# A minibinder against a STAS domain

A surface that mixes nonpolar side chains with hydroxyls and charges sets a binder two tasks at once: to cover the former closely and to avoid stranding the latter without water or a partner. The site studied here, on a STAS domain-containing protein from Pseudomonadota, was of this kind. Its helices displayed leucines, valines, alanines and a tyrosine alongside serines, a glutamate and an arginine.

Target sequence: MSPAAVSAALPAQVTLAEAGKTLMELKQALAQQSGPVVMLDAASLRVFDSSAVAILLELRRQLRAEGKTLQVSNWPRRLEDLMGLYGVGELLAP

Starting minibinder, 89 residues: HERIVREAKETVARILRKKGMPELAEKLERAGIEEFLELLKEWEEKAKTEGRKARLAYALFAVYRDVIFDPPNAQLALNLLKDLEEEAQ

The two are predicted to dock like this:
Amino acid sequence: MSPAAVSAALPAQVTLAEAGKTLMELKQALAQQSGPVVMLDAASLRVFDSSAVAILLELRRQLRAEGKTLQVSNWPRRLEDLMGLYGVGELLAP
Amino acid sequence: HERIVREAKETVARILRKKGMPELAEKLERAGIEEFLELLKEWEEKAKTEGRKARLAYALFAVYRDVIFDPPNAQLALNLLKDLEEEAQ
């Protein structure tokens, strides 16, 4: 029996090539968090493309179907800029 | 995969129309792969010097390219396009 997971974090690289695996791993990590608000830390993210946005929106959609809210901390500025360009920053911002 | 690619093209075209770029949407709809890659290059350059519409168009084309050339992840990329379409209201 493992201790409860403390938090989930985005890896240093989130690009299309590993996007499906990354999505699955994040879903598993977030599922270990209790409560209706789940936390995802972006402080380590360095290299990414639009798949990072795709993963976050998919996680949000899936969590909302379970009655849960995704909260992301430590957004990289470049990712915030991309979300603003896409017009989805409001959906993902705290 | 061909159905996902077709749906992605249609989704990008609908976004472009909602964002005031109907002529570009029509160009995309008529484009085969070679013509699309030319559009992608053209709009990459426009995105460097033009405003928000050009940057958005290039970003959408880049996602559509990913749908075409990465079959294992094409559905995730299409899902992104559909989310963006919903927010383009």

All structures and binding effects described here were predicted by a model, and none was measured experimentally. Each round compared a variant with the current lead, the best design up to that point, which at first was the starting design. Every mutation was in the binder.

Round 1. Arg52Ser shortened a residue in binder helix 4 that lay against target Leu85 and hydrogen-bonded to the backbone of target Gly84 and Leu85. The mutation seemed to leave predicted affinity lower, and it was set aside. The variant could not be placed reliably on the target, but serine was plausibly too short to reach the surface that arginine had covered.

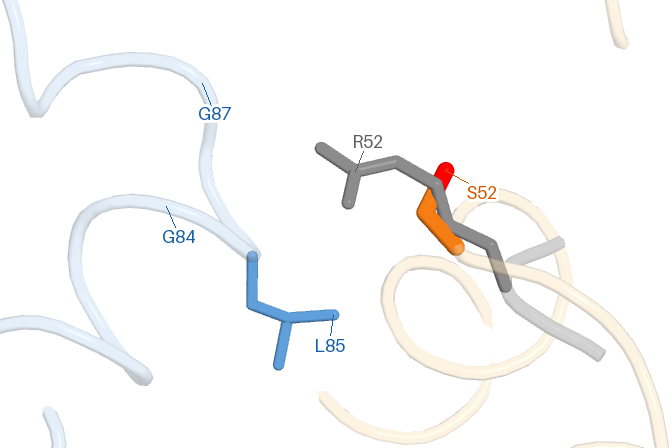
Arg52Ser beside target Gly84, Leu85 and Gly87, with the old side chain in gray, the new one in orange and target residues in blue. Only one of the repeated predictions is pictured each time, with dashes for its possible hydrogen bonds; the text follows the consensus of the predictions, so the two can differ.

Round 2. Leu76Asp put a carboxylate in binder helix 5, where leucine had rested on target Ala19 and Ala54. As far as predicted binding went, the mutation was severely detrimental. No trustworthy structure emerged. Alanine methyl groups cannot compensate a charge for the loss of its water, which probably added to the cost of removing a nonpolar contact.

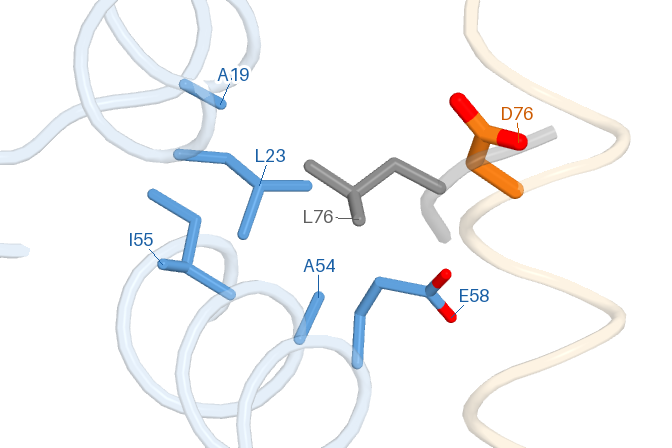
Leu76Asp among target Ala19, Leu23, Ala54, Ile55 and Glu58.

Round 3. Leu76Tyr offered the same two target alanines an aromatic ring in place of leucine. When the binder took on this mutation, its modelled engagement with the target was greatly impaired. The new contacts remained uncertain, although a long, rigid ring may have been unable to fit the space that leucine occupied.

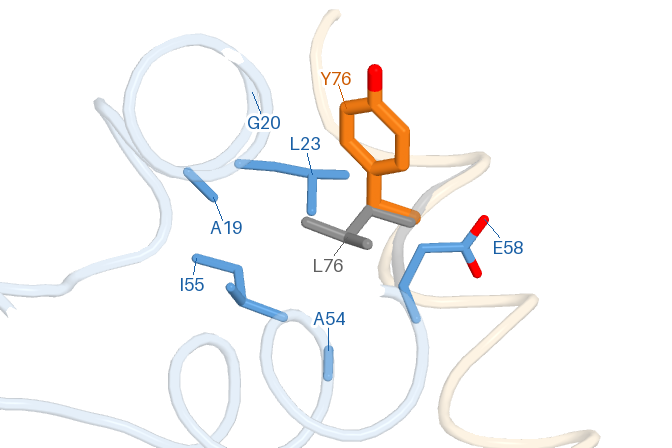
Leu76Tyr, overlaid on the current lead's pose, with target Ala19, Gly20, Leu23, Ala54, Ile55 and Glu58.

Round 4. Leu80Lys changed the leucine one turn farther along helix 5, which contacted target Ser50 and Ala54. With lysine in place, computed binding was much weaker than for the current lead. The model settled on no convincing complex. A likely reason was the cost of burying an ammonium group against these small, uncharged residues.

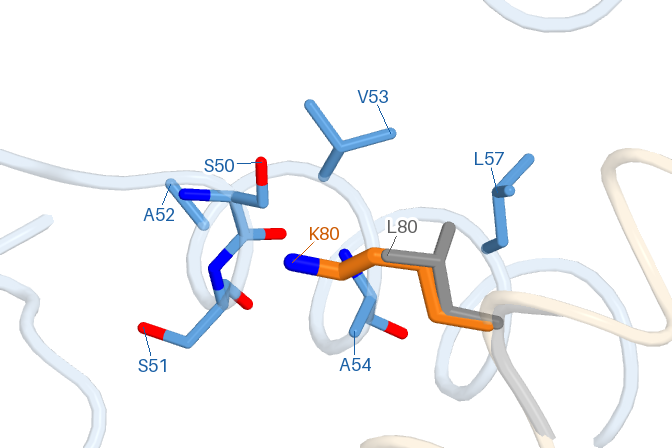
Leu80Lys, overlaid on the current lead's pose, with target Ser50, Ser51, Val53, Ala54 and Leu57.

Round 5. Leu56Val removed a carbon from a helix 4 side chain that leaned on target Tyr86. Carrying valine, the design was predicted to be a weaker binder than the current lead, which was still the starting design. Its bound geometry was unresolved. Valine's shorter reach toward the ring, or its lower preference for a helix, could have been responsible.

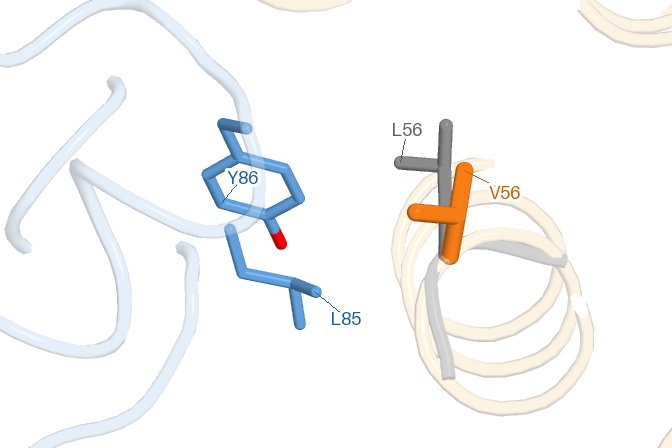
Leu56Val beside target Leu85 and Tyr86.

Round 6. Leu84Ile moved the branch point of a helix 5 side chain that also touched target Tyr86. Per the model, the mutation greatly boosted affinity, and the variant became the current lead. Ile84 still met Tyr86. Elsewhere, binder Asn79 gained a hydrogen bond to target Glu58, while binder Arg52 lost its bond to the backbone of target Leu85 and binder Leu76 left target Ala19. The altered shape may therefore have seated the whole helix more favorably.

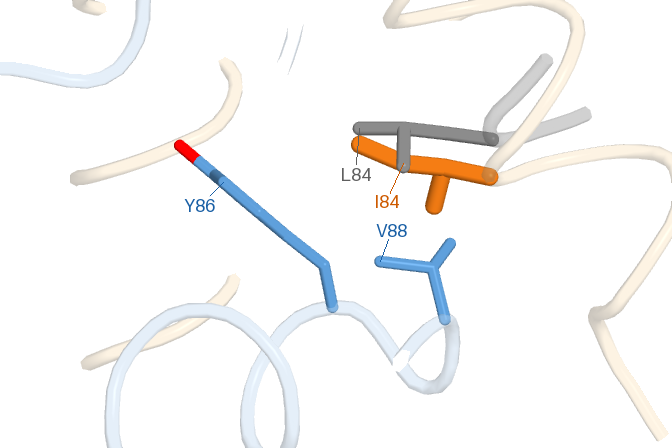
Leu84Ile beside target Tyr86 and Val88.

Round 7. Leu40Ile made the same exchange in helix 3, at a residue with no lasting contact with the target. It appeared to leave predicted affinity about where it was, and it was not retained. Isoleucine likewise stayed out of the interface, so the conservative change presumably had little to act on.

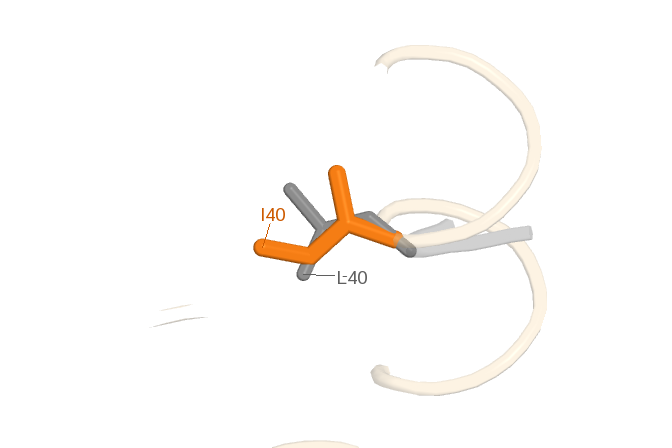
Leu40Ile, with no target residue near enough to be drawn.

Round 8. Glu85Asp and Glu87Gln were made together near the end of helix 5, where binder Glu85 had no persistent target contact and binder Glu87 lay against target Leu91. For predicted binding, the pair was beneficial, and both passed into the current lead. Gln87 kept the Leu91 contact, and Asp85 acquired none. Removing a charge beside a nonpolar side chain may have helped, but neither mutation was tested alone.

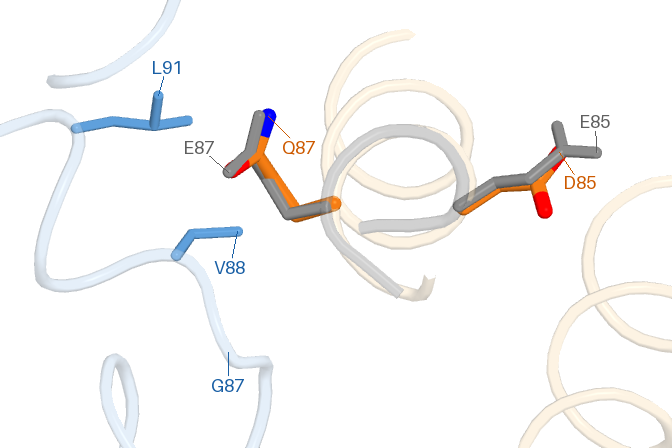
Glu85Asp and Glu87Gln with target Gly87, Val88 and Leu91.

Round 9. Leu76Val shortened a leucine that by now rested on target Ala54 and Glu58. Once the binder took on valine, its expected engagement was severely impaired. Val76 touched target Ala19 instead, and the hydrogen bond from binder Asn79 to target Glu58 disappeared. Nonpolar character alone was apparently insufficient here, and leucine's reach and shape seemed to matter as well.

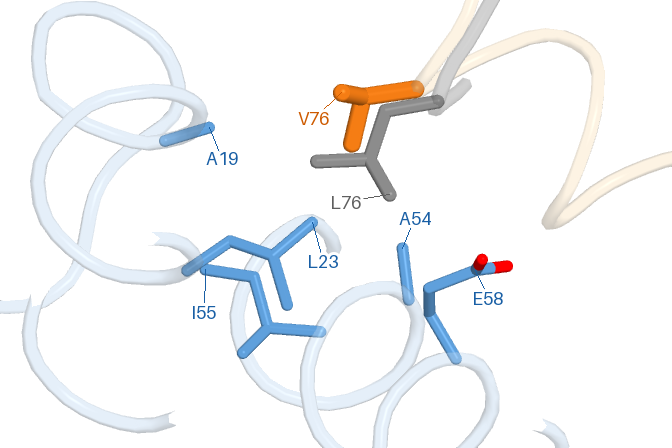
Leu76Val among target Ala19, Leu23, Ala54, Ile55 and Glu58.

Round 10. Leu76Lys placed a long, positively charged side chain where leucine met target Ala54 and Glu58. With this mutation in place, modelled binding was far weaker than for the current lead. No dependable arrangement was found. Any attraction to the glutamate presumably failed to repay the loss of leucine's branched, nonpolar surface.

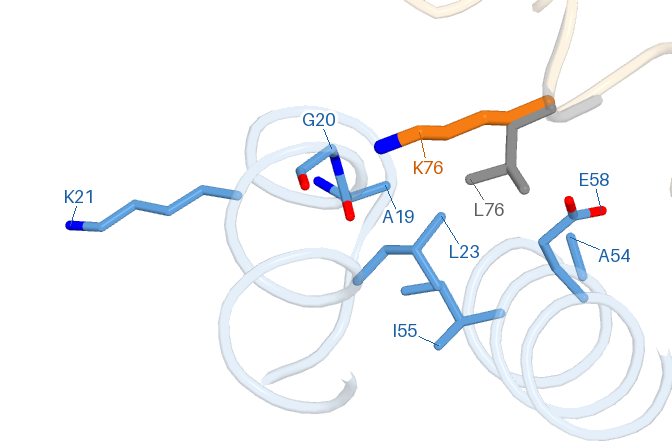
Leu76Lys, overlaid on the current lead's pose, with target Ala19, Leu23, Ala54, Ile55 and Glu58.

Round 11. Asp83Lys was combined with Ile84Leu. Binder Asp83 had touched target Leu57 and formed a salt bridge with target Arg61, while binder Ile84 contacted target Tyr86. Carrying both mutations, the design was predicted to be a much weaker binder than the current lead, and its position on the target was uncertain. Lysine could have turned attraction to Arg61 into repulsion, but the second mutation undid the favorable change of round 6, so the cost of the charge reversal itself remained unknown.

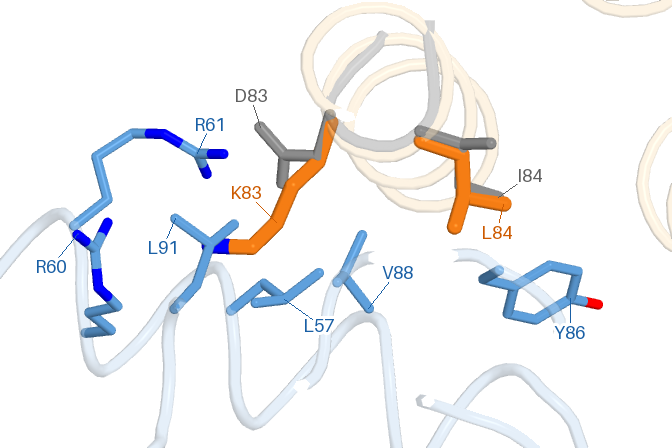
Asp83Lys and Ile84Leu, overlaid on the current lead's pose, with target Leu57, Arg61, Tyr86 and Val88.

Round 12. Asp70Met and Ile84Met replaced a loop residue touching target Leu16 and the isoleucine against target Tyr86. According to the model, the pair lowered affinity, and neither was kept. Met70 reached target Leu16 and Ala17, and Met84 stayed on Tyr86, which gained a contact from binder Leu80 but lost that from binder Leu56. Poorer packing around the tyrosine was one possible cause, although the two mutations could not be separated.

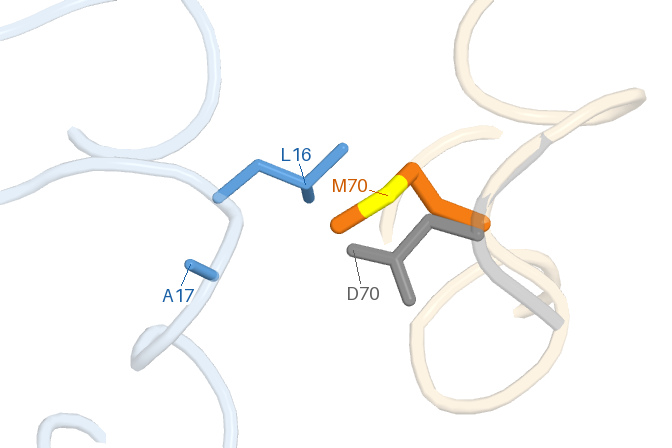
Asp70Met beside target Leu16 and Ala17.

Round 13. Asp66His changed a helix 4 residue that touched target Leu16 and, in the starting design, had lain near the like charge of target Asp49. The mutation seemed to leave computed affinity lower, so aspartate stayed. His66 still touched Leu16, and the contacts did not explain the decline.

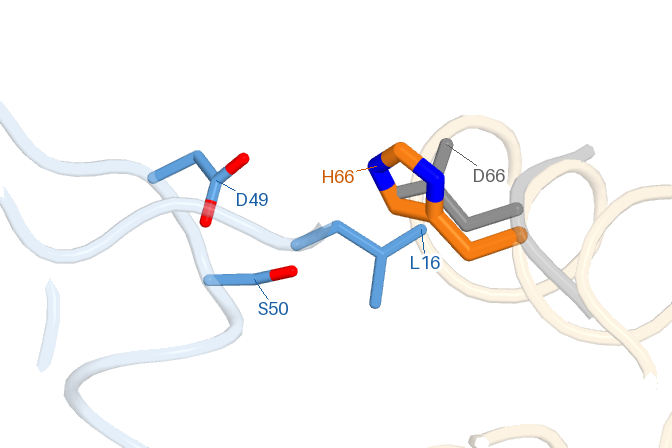
Asp66His with target Leu16, Asp49 and Ser50.

Round 14. Asn73Trp introduced an indole into helix 5, where asparagine had contacted target Leu16 and hydrogen-bonded to the backbone of target Leu16 and Gly20. As far as modelled binding went, the mutation was roughly neutral, and it was not adopted. Trp73 gave up the hydrogen bonds and spread over target Leu16, Ser51 and Ala54. Broader packing may have offset the lost polar interactions.

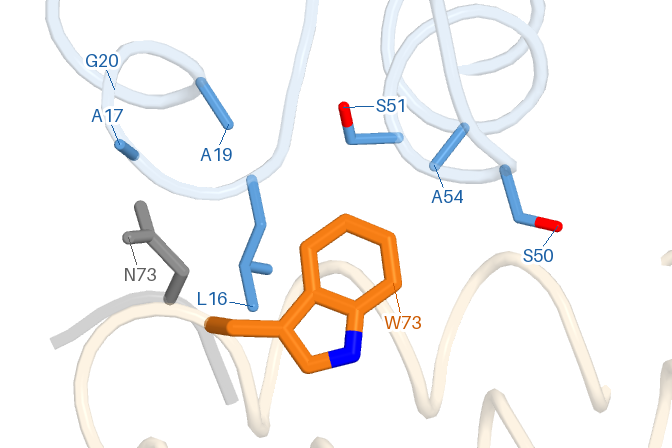
Asn73Trp with target Leu16, Gly20, Ser51 and Ala54.

Round 15. Leu76His substituted an imidazole for the leucine side chain lying on target Ala54 and Glu58. When the binder took on histidine, its predicted engagement was sharply impaired. His76 only grazed target Leu23, Ala54 and Glu58. Together with the other replacements at this position, the result suggested a need for both leucine's shape and its nonpolar character, neither of which a flat, polar ring supplied.

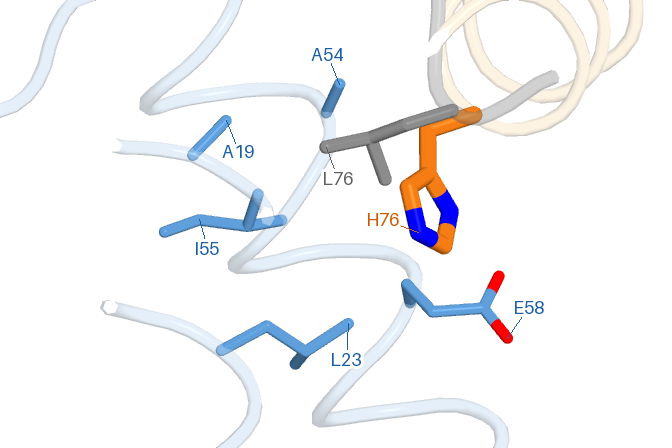
Leu76His among target Ala19, Leu23, Ala54, Ile55 and Glu58.

Round 16. Ala31Gly altered a loop residue with no regular target contact, and Leu80Met altered the leucine covering target Ser50, Val53 and Ala54. With both in place, computed binding was about the same as for the current lead, which was retained. Met80 kept Val53 and Ala54 and traded Ser50 for target Tyr86. Unlike lysine, methionine probably preserved the nonpolar cover that this patch needed.

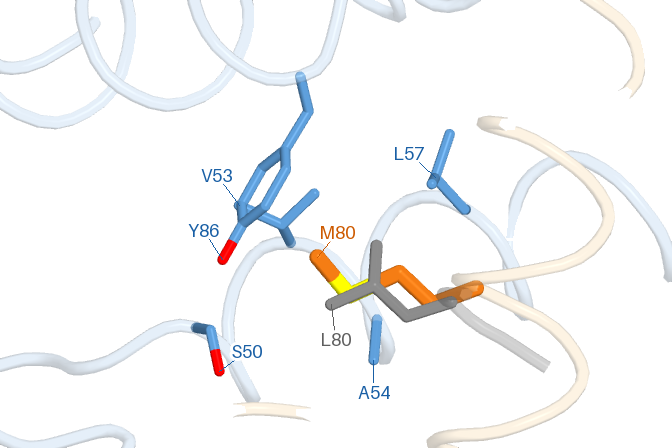
Leu80Met with target Ser50, Val53, Ala54, Leu57 and Tyr86.

Round 17. Arg55Val and Gln87Val changed the helix 4 arginine against target Leu85 and the helix 5 glutamine against target Leu91. Carrying the two valines, the design was expected to bind much as the current lead did, and it was not taken forward. Each valine kept its predecessor's contact, which suggested that neither contact depended on a polar end group, though opposing effects could have cancelled.

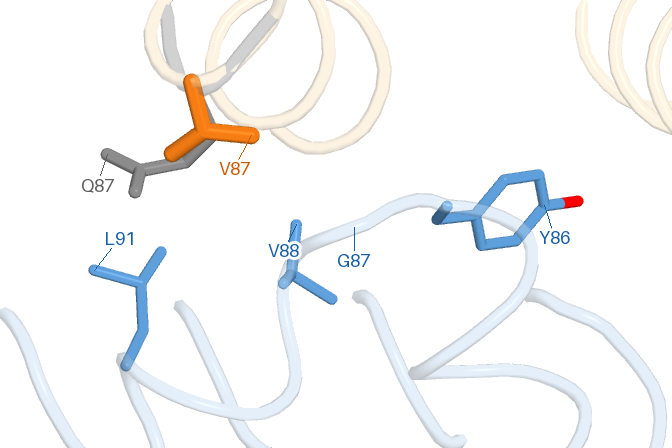
Gln87Val with target Tyr86, Gly87, Val88 and Leu91.

Round 18. Ala77Met lengthened a helix 5 residue that had made no sustained contact with the target. Per the model, the mutation raised affinity, and the variant became the current lead. Met77 reached target Leu16, Ser50 and Ser51, and binder Leu76 gained a contact with target Ile55. The flexible side chain probably filled space that alanine had left open, without introducing a charge.

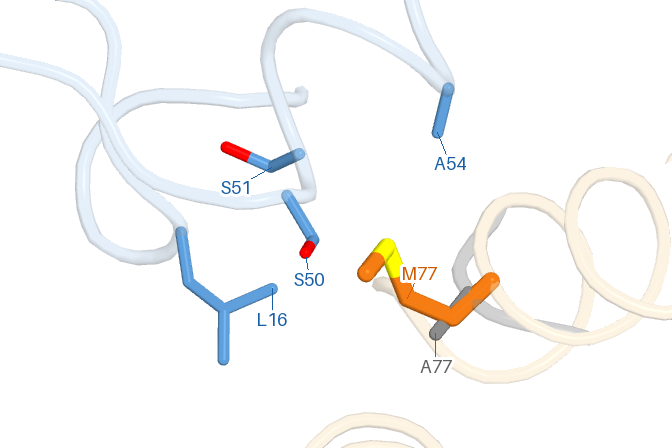
Ala77Met with target Leu16, Ser50, Ser51 and Ala54.

Round 19. Arg52Glu reversed the charge of the residue that lay against target Leu85 and still hydrogen-bonded to the backbone of target Gly84. It appeared to leave predicted affinity essentially unchanged, and arginine was kept. Glu52 lost the hydrogen bond but maintained the Leu85 contact. Set beside the serine of round 1, which was tested in an earlier lead, this suggested that length mattered more than charge.

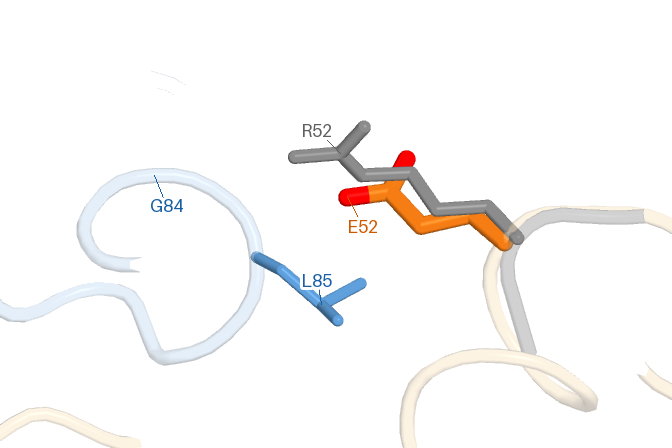
Arg52Glu beside target Gly84 and Leu85.

The best design overall was the lead from round 18, which carried Ala77Met, Leu84Ile, Glu85Asp and Glu87Gln. Its interface was modelled with confidence, and its predicted binding was far better than that of the starting design.

Final sequence: HERIVREAKETVARILRKKGMPELAEKLERAGIEEFLELLKEWEEKAKTEGRKARLAYALFAVYRDVIFDPPNAQLMLNLLKDIDEQAQ

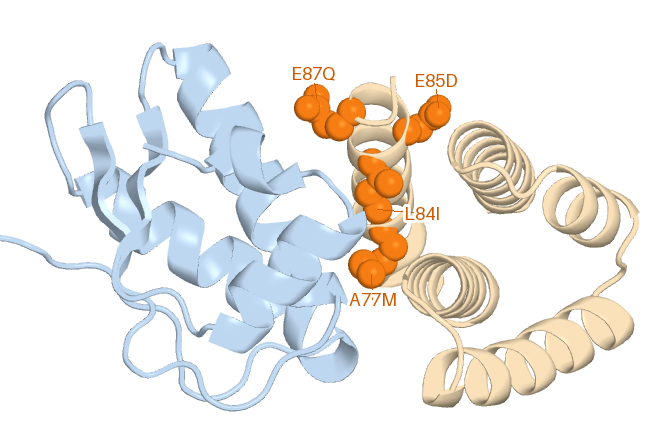
The final complex, with the target in pale blue, the binder in pale orange and the side chains that differ from the start as orange spheres.

The predictions favored a closely fitted nonpolar face on binder helix 5. Position 76 called for leucine against target Ala54, Ile55 and Glu58. Position 80 accepted leucine or methionine over target Val53 and Ala54, and methionine at 77 extended the face toward target Leu16, Ser50 and Ser51. Around target Tyr86, the preferred residues were isoleucine at binder position 84 and, from helix 4, leucine at 56.

Polar contacts bordered this face in the favored design, with binder Asn79 bonded to target Glu58 and binder Asp83 paired with target Arg61. Other binder positions allowed more choice: arginine or glutamate at 52, asparagine or tryptophan at 73 and, when changed together, valines in place of Arg55 and Gln87. The changes that the predictions argued against were charged, aromatic or shorter residues at 76, lysine at 80, shortening to serine at 52 or valine at 56, histidine at 66, and both double mutations that gave up Ile84.